# Mutating an antibody Fv against the biofilm growth-associated repressor

The target was the biofilm growth-associated repressor from Rhodobacterales.

Target sequence: MAKNAENAAAYLKTLAHSGRLMILCHIGSGEKSVSELEEILDLRQAAVSQMLARLREEGLVSTRREGKTIYYSLADDNTSQVISLLYALFCGPQPE

Starting Fv sequence: VH: QITLKESGPTLVKPTQTLTLTCTFSGFSLSTSDRPVSWIRQPPGKALEWLALIIDENHKSNNPSLKSRLTVTKDTSKNQVVLTMTNMDPVDTATYYCARGNASGAAEYWGQGTLVTVSS VL: DIQMTQSPSSLSTSVGDRVTITCRASQGVSDELAWYQQKPGKAPKLLIYEADTLQSGVASRFSGSGSGTDFTFTISSLQPEDVATYFCQQSDDGLYTFGQGTKLEIK

None of these binders was made or assayed, and every structure and binding effect is a prediction.

## Heavy-chain CDR-H2 and the CDR3 loops

The first mutant changed heavy-chain Asn57 to Glu in CDR-H2 (numbering runs sequentially along each chain). The starting design could not be placed reliably on the target, so Asn57 had no assignable contacts. The mutation likely made the binder neither tighter nor looser. Glu57 formed a salt bridge with target Arg65 and lay against target Ile70, but these contacts brought no evident advantage, and the starting design remained the current lead.

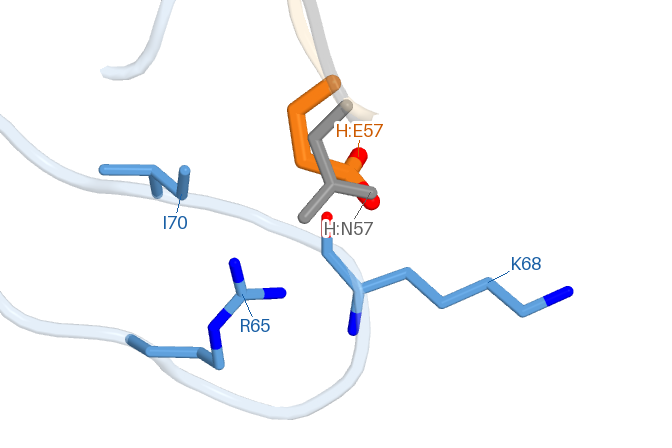
Heavy-chain Asn57 to Glu near target Arg65, Lys68 and Ile70, with the old binder laid onto the new pose, the old side chain gray, the new one orange and target residues blue. Here and below, any dashes link polar atoms that lie close in one sampled model; the text follows the consensus of the predictions, so the two can differ.

The next mutant combined heavy-chain Ala102 to Asp in CDR-H3 with light-chain Gly94 to His in CDR-L3, neither position having known partners. The pair was predicted to weaken binding to the target and was dropped. This mutant also lacked a dependable binding orientation, so no contact explained the loss.

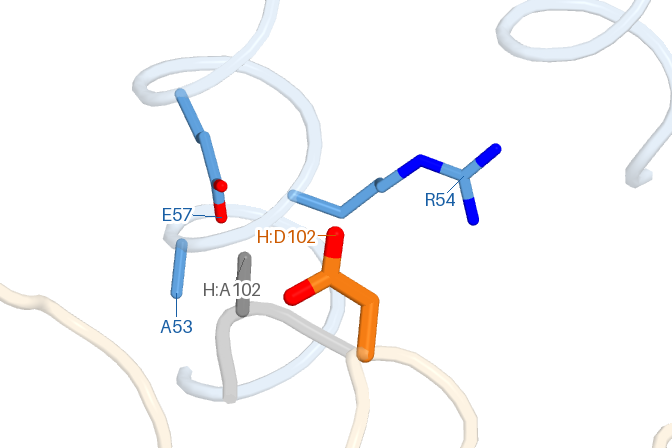
Heavy-chain Ala102 to Asp, with target Ala53, Arg54 and Glu57.

Heavy-chain Ala102 to Asp was then paired with light-chain Leu95 to Tyr, again with the old contacts undefined. Modelled binding deteriorated, and the current lead stood. The placement remained uncertain. Asp102 was common to both weakened mutants, which cast suspicion on an acid at this position, but it was never tried alone.

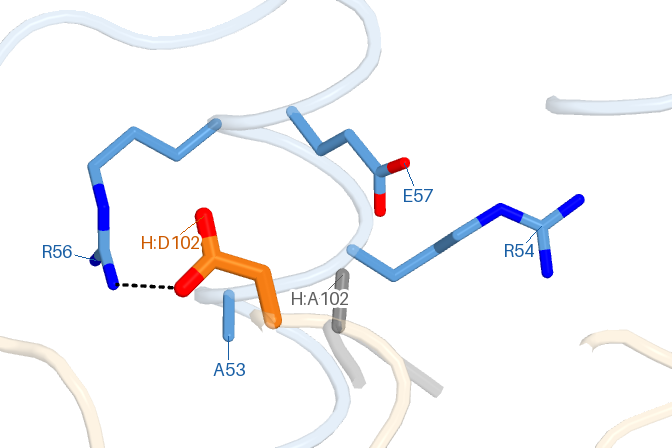
Heavy-chain Ala102 to Asp, with target Ala53, Arg54, Arg56 and Glu57.

## Light-chain loops and heavy-chain CDR-H3

In CDR-L1, light-chain Ser30 was changed to Glu. The serine's contacts were likewise unknown. The mutation likely made the Fv a tighter binder, and this mutant became the current lead. The complex now had a defined arrangement, with Glu30 resting against target His17 and Ser18 and hydrogen bonding to both the backbone and side chain of Ser18. That serine sits at the start of a helix, where exposed backbone NH groups often welcome a hydrogen-bond acceptor. Glutamate plausibly supplied one with enough reach.

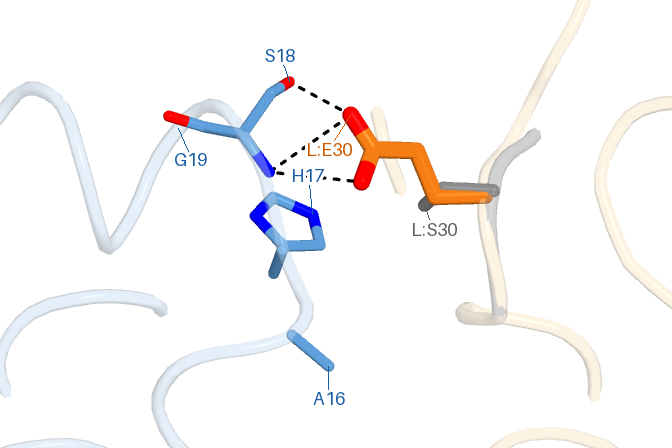
Light-chain Ser30 to Glu, with target Ala16, His17, Ser18 and Gly19.

Heavy-chain Ser103 to Gly removed a CDR-H3 side chain that only grazed target Gln50 and Arg54. The mutation left predicted binding essentially unchanged and was not kept. Gly103 still brushed Arg54, and the backbone of heavy-chain Asn57 gained a hydrogen bond to target Gln45. The serine hydroxyl apparently contributed little.

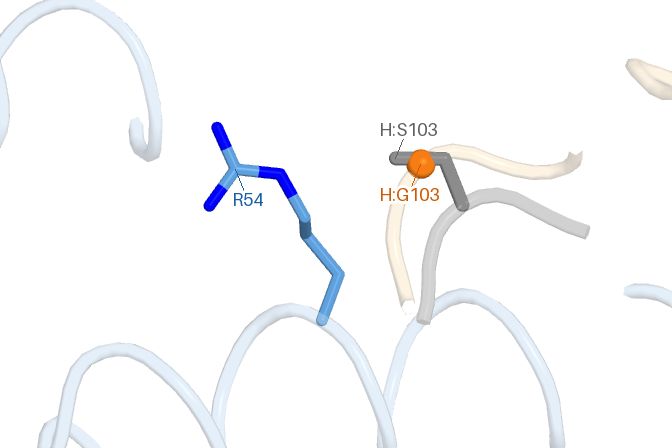
Heavy-chain Ser103 to Gly, with target Arg54.

Light-chain Asp92 to Ser altered a CDR-L3 residue that hydrogen bonded to target His17. Computed binding remained comparable, and Asp92 stayed. Ser92 had no lasting contact. Light-chain Glu30 and Glu50 lost their packing against target Ser18 and Arg54, respectively, and the light-chain Asp93 backbone lost its bond to target Arg44. New hydrogen bonds may have compensated, one from light-chain Glu32 to target His17 and another from the light-chain Ser91 backbone to target Gln50.

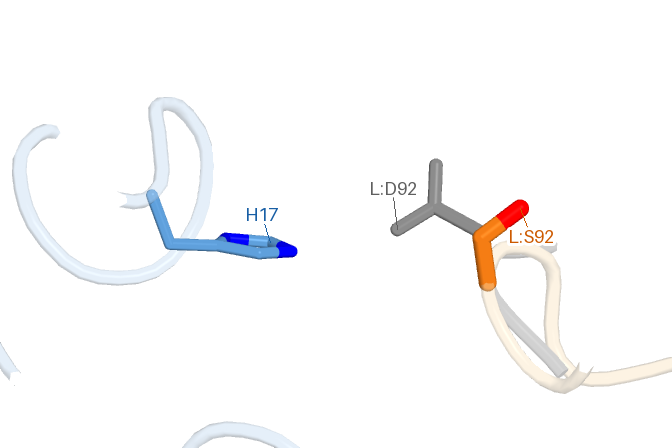
Light-chain Asp92 to Ser, with target His17.

A double mutant changed light-chain Glu30 to Lys and light-chain Asp52 to Gln. Glu30 had engaged target His17 and Ser18, while Asp52, in CDR-L2, had formed a salt bridge with target Lys13. Together the mutations likely produced a far looser binder than the current lead, and both were discarded. The Fv could no longer be placed with confidence. Lysine cannot accept hydrogen bonds when charged, and glutamine cannot form a salt bridge, so either change might have released this edge of the interface.

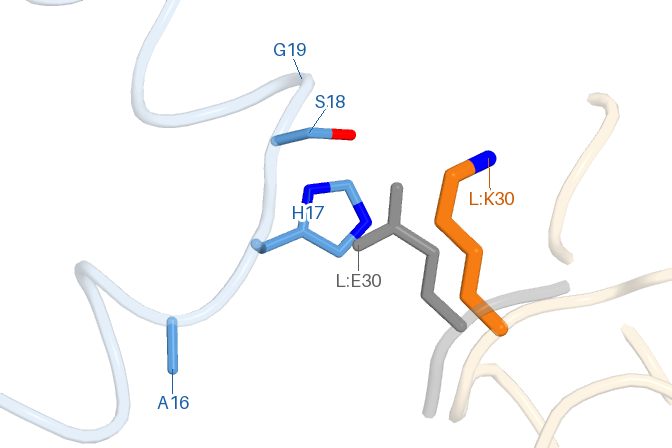
Light-chain Glu30 to Lys, with target Ala16, His17, Ser18 and Gly19.

Light-chain Glu32 to Asp shortened a CDR-L1 side chain that lay against target His17 and formed a salt bridge with target Arg20. The mutation was predicted to leave binding about the same and was not adopted. Asp32 gave up those contacts for a hydrogen bond to His17, while light-chain Glu30 stopped packing against target Ser18. The two acids seemed to offer different interactions of similar worth.

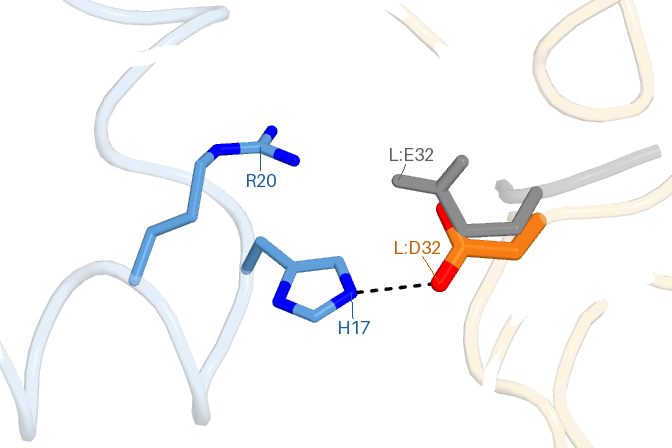
Light-chain Glu32 to Asp, with target His17 and Arg20.

## Heavy-chain loops along the target helix

Heavy-chain Asp55 to Ser replaced a CDR-H2 residue that had no persistent contact with the target. Predicted binding improved, and the mutant became the current lead. Ser55 made no persistent contact either. Elsewhere, heavy-chain Asp33 settled against target Ala53, and the backbones of heavy-chain Ser103 and light-chain Ser91 gained hydrogen bonds to target Gln50, although heavy-chain Ala102 lost contact with target Glu57. The benefit was presumably indirect, perhaps through a change in loop shape or local charge.

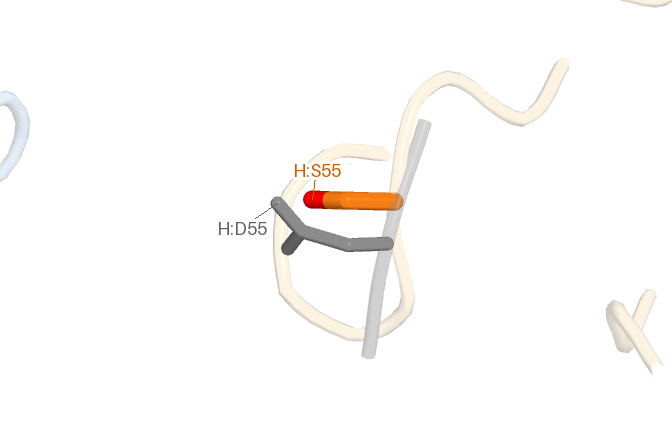
Heavy-chain Asp55 to Ser, with no target residue near enough to be drawn.

In the same loop, heavy-chain His58 to Gln was combined with heavy-chain Ser60 to Phe. His58 had rested against target Val34, Gln45 and Ser49 and hydrogen bonded to Ser49, whereas Ser60 had scarcely reached target Ala46. The pair likely made a looser binder and was set aside. Gln58 kept only the hydrogen bond, and Phe60 pressed against Gln45, Ala46 and Ser49. The light-chain Gly94 backbone gained a bond to target Gln50, but heavy-chain Ser103 and light-chain Ser91 lost theirs, and light-chain Asp93 lost its bond to target Arg44. Either the missing histidine ring or the added bulk could have been responsible.

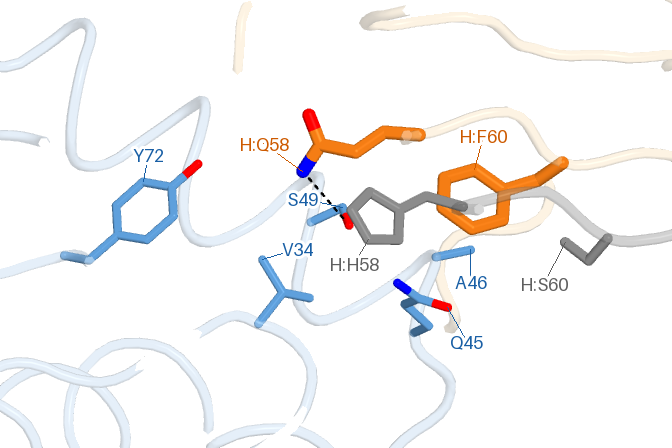
Heavy-chain His58 to Gln and Ser60 to Phe, with target Val34, Gln45, Ala46, Ser49 and Tyr72.

Heavy-chain Gly104 to Gln added a side chain where CDR-H3 made only glancing contact with target Gln50. The mutation weakened modelled binding, so glycine was retained. Gln104 packed against Gln50, but heavy-chain Asp33 lost its packing with target Ala53 and Arg56, as did heavy-chain Ile54 with target Ser49. The larger residue may have acted as a wedge, gaining a local contact while lifting other loops from the helix.

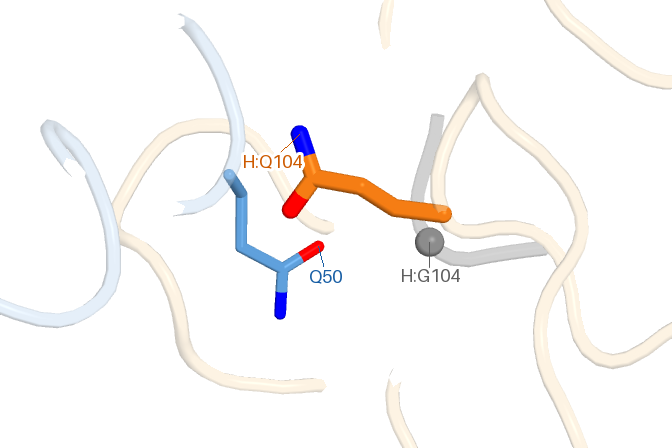
Heavy-chain Gly104 to Gln, with target Gln50.

In CDR-H1, heavy-chain Asp33 to Leu accompanied heavy-chain Arg34 to Ser. Asp33 had touched target Ala53 and Arg56 and formed a salt bridge with Arg56, while Arg34 had formed one with target Glu57. Computed binding deteriorated sharply, and neither mutation was kept. Leu33 retained only the Ala53 contact, and Ser34 had no stable partner. The original acid and base had matched adjacent, opposite charges on the target. Losing that match probably explained the decline, although the share due to each bridge was unresolved.

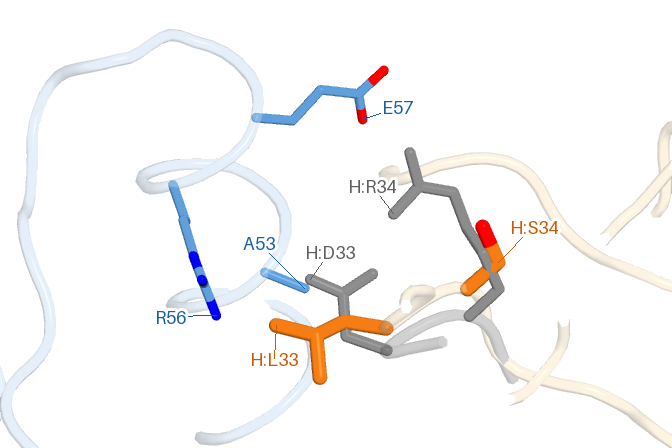
Heavy-chain Asp33 to Leu and Arg34 to Ser, with target Ala53, Arg56 and Glu57.

## The region around target Gln50 and Ala46

Light-chain Ser91 to Asn enlarged a CDR-L3 residue whose backbone hydrogen bonded to target Gln50. The mutation likely made the binder looser than the current lead and was rejected. Asn91 merely skimmed Gln50. Heavy-chain Ser103 also lost its bond to Gln50, and light-chain Asp52 lost its salt bridge with target Lys13, although heavy-chain Ala102 regained contact with target Glu57. A backbone bond depends on the attached side chain fitting its surroundings, and asparagine may have been too large here.

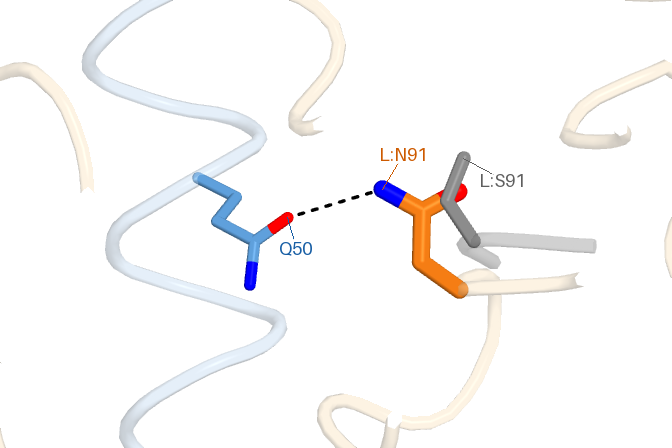
Light-chain Ser91 to Asn, with target Gln50.

Another mutant joined heavy-chain Ile54 to Phe with light-chain Glu32 to Asp. Ile54, in CDR-H2, had lain against target Ala46 and Ser49, and Glu32 had touched target His17 and paired with target Arg20. The combination was predicted to strengthen binding, and both mutations entered the current lead. Phe54 kept the isoleucine's contacts and extended to target Gln50, while Asp32 again hydrogen bonded to His17. Heavy-chain Ala102 gained packing with target Ala53 and Glu57, and heavy-chain His58 lost packing with Ser49. Because Asp32 alone had made little difference in an earlier lead, the broad aromatic ring was the likelier source of the gain, though the two mutations might have cooperated.

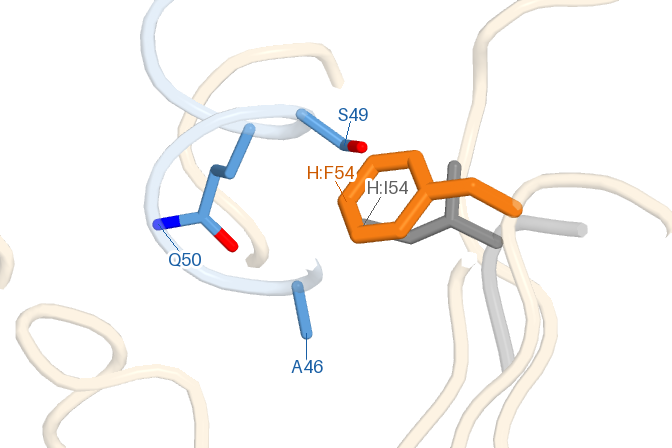
Heavy-chain Ile54 to Phe, with target Ala46, Ser49 and Gln50.

Heavy-chain Gly104, still in faint contact with target Gln50, was next changed to Asp. Predicted binding deteriorated greatly, and the current lead was unchanged. Asp104 lay against Gln50, but the backbone bonds to that residue from heavy-chain Ser103 and light-chain Ser91 disappeared, as did the contact of heavy-chain Ala102 with target Ala53. Since neutral glutamine had also been unfavorable, crowding was the simplest shared explanation. Partly burying a charge may have added to the cost.

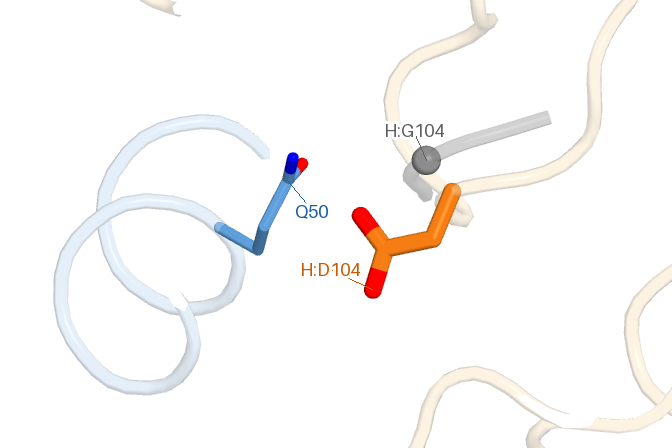
Heavy-chain Gly104 to Asp, with target Gln50.

Heavy-chain Ser60 to Phe was then made alone, replacing a side chain that just grazed target Ala46. It likely made a much looser binder and was not carried forward. Phe60 packed against Ala46, while heavy-chain Phe54 lost its own contact there. Heavy-chain Ala102 parted from target Ala53, and its backbone replaced that of heavy-chain Ser103 in bonding to target Gln50. Both mutants carrying Phe60 had fared poorly in the predictions, suggesting that this bulk disturbed the seating of the helix. Here the two phenylalanines may also have competed for Ala46.

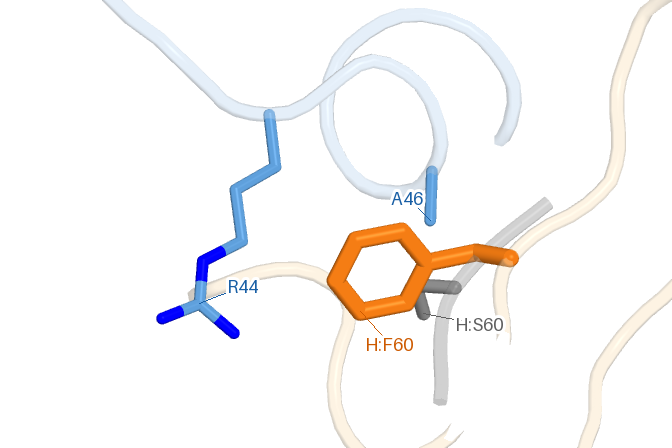
Heavy-chain Ser60 to Phe, with target Arg44 and Ala46.

## The edges near target Gln45 and His17

Heavy-chain Asn57 to Leu was paired with light-chain Glu30 to Tyr. Asn57 had brushed target Gln45, while Glu30 had rested on target His17 and hydrogen bonded to the backbone and side chain of target Ser18. The mutations left expected binding roughly unchanged and were not kept. Leu57 remained marginal, and Tyr30 preserved the His17 packing and the bond to the Ser18 side chain. Light-chain Asp31 gained contact with target Lys13 and a salt bridge with target Arg54, but light-chain Asp32 lost its bond to His17. Heavy-chain Ala102 lost contact with Arg54 and took over the backbone bond to target Gln50 from heavy-chain Ser103. These exchanges apparently balanced, so a negative charge at light-chain position 30 did not seem essential in this setting.

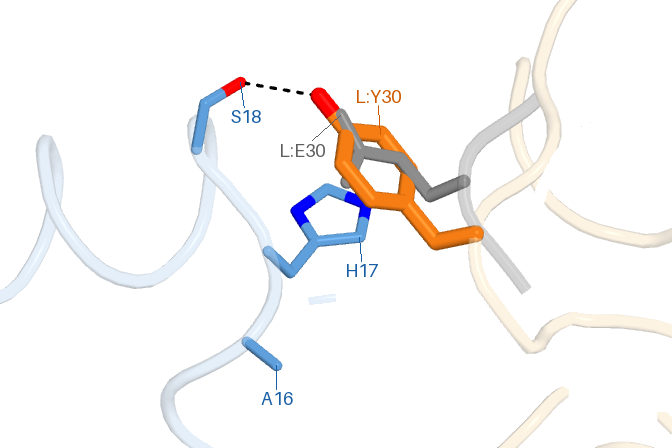
Light-chain Glu30 to Tyr, with target Ala16, His17 and Ser18.

## The interface as a whole

The best design overall carried heavy-chain Ile54 to Phe and Asp55 to Ser, together with light-chain Ser30 to Glu and Glu32 to Asp. It was predicted to bind far better than the starting design, and its interface was modelled with confidence.

Final Fv sequence: VH: QITLKESGPTLVKPTQTLTLTCTFSGFSLSTSDRPVSWIRQPPGKALEWLALIFSENHKSNNPSLKSRLTVTKDTSKNQVVLTMTNMDPVDTATYYCARGNASGAAEYWGQGTLVTVSS VL: DIQMTQSPSSLSTSVGDRVTITCRASQGVEDDLAWYQQKPGKAPKLLIYEADTLQSGVASRFSGSGSGTDFTFTISSLQPEDVATYFCQQSDDGLYTFGQGTKLEIK

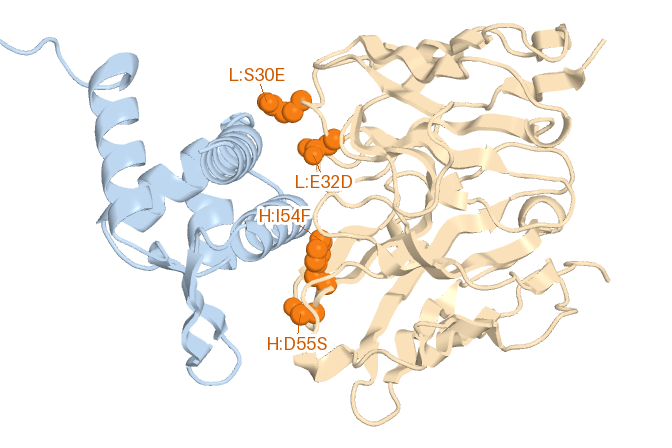
The whole final complex, with the target pale blue, the binder pale orange and the side chains that differ from the start shown as orange spheres.

At the center of the interface, the predictions favored a close fit around target Gln50. That residue hydrogen bonded to light-chain Tyr96 and to the backbones of heavy-chain Ser103 and light-chain Ser91. An aromatic ring at heavy-chain position 54 covered target Ala46, Ser49 and Gln50, flanked by heavy-chain His58 on target Val34 and Gln45 and by the small heavy-chain Ala102 on target Ala53, Arg54 and Glu57. Serine was preferred to aspartate at heavy-chain position 55, despite making no steady contact.

Around this center, the predictions favored complementary charges and hydrogen-bonding groups. Heavy-chain Asp33 and Arg34 paired with target Arg56 and Glu57, and light-chain Glu50 and Asp52 with target Arg54 and Lys13. Light-chain position 30 suited a side chain able to reach target His17 and hydrogen bond to Ser18, as Glu and Tyr both did. Light-chain Asp32 and Asp92 also bonded to His17 but appeared more replaceable, while light-chain Leu95 and the Asp93 backbone held target Arg44.

The predictions disfavored the larger residues tried at heavy-chain Gly104, heavy-chain Ser60 and light-chain Ser91. They also disfavored the paired mutations that removed the CDR-H1 charges, removed the acids at light-chain positions 30 and 52, or included Asp at heavy-chain position 102. Added bulk was favored where it extended existing packing and left the surrounding hydrogen bonds to target Gln50 intact.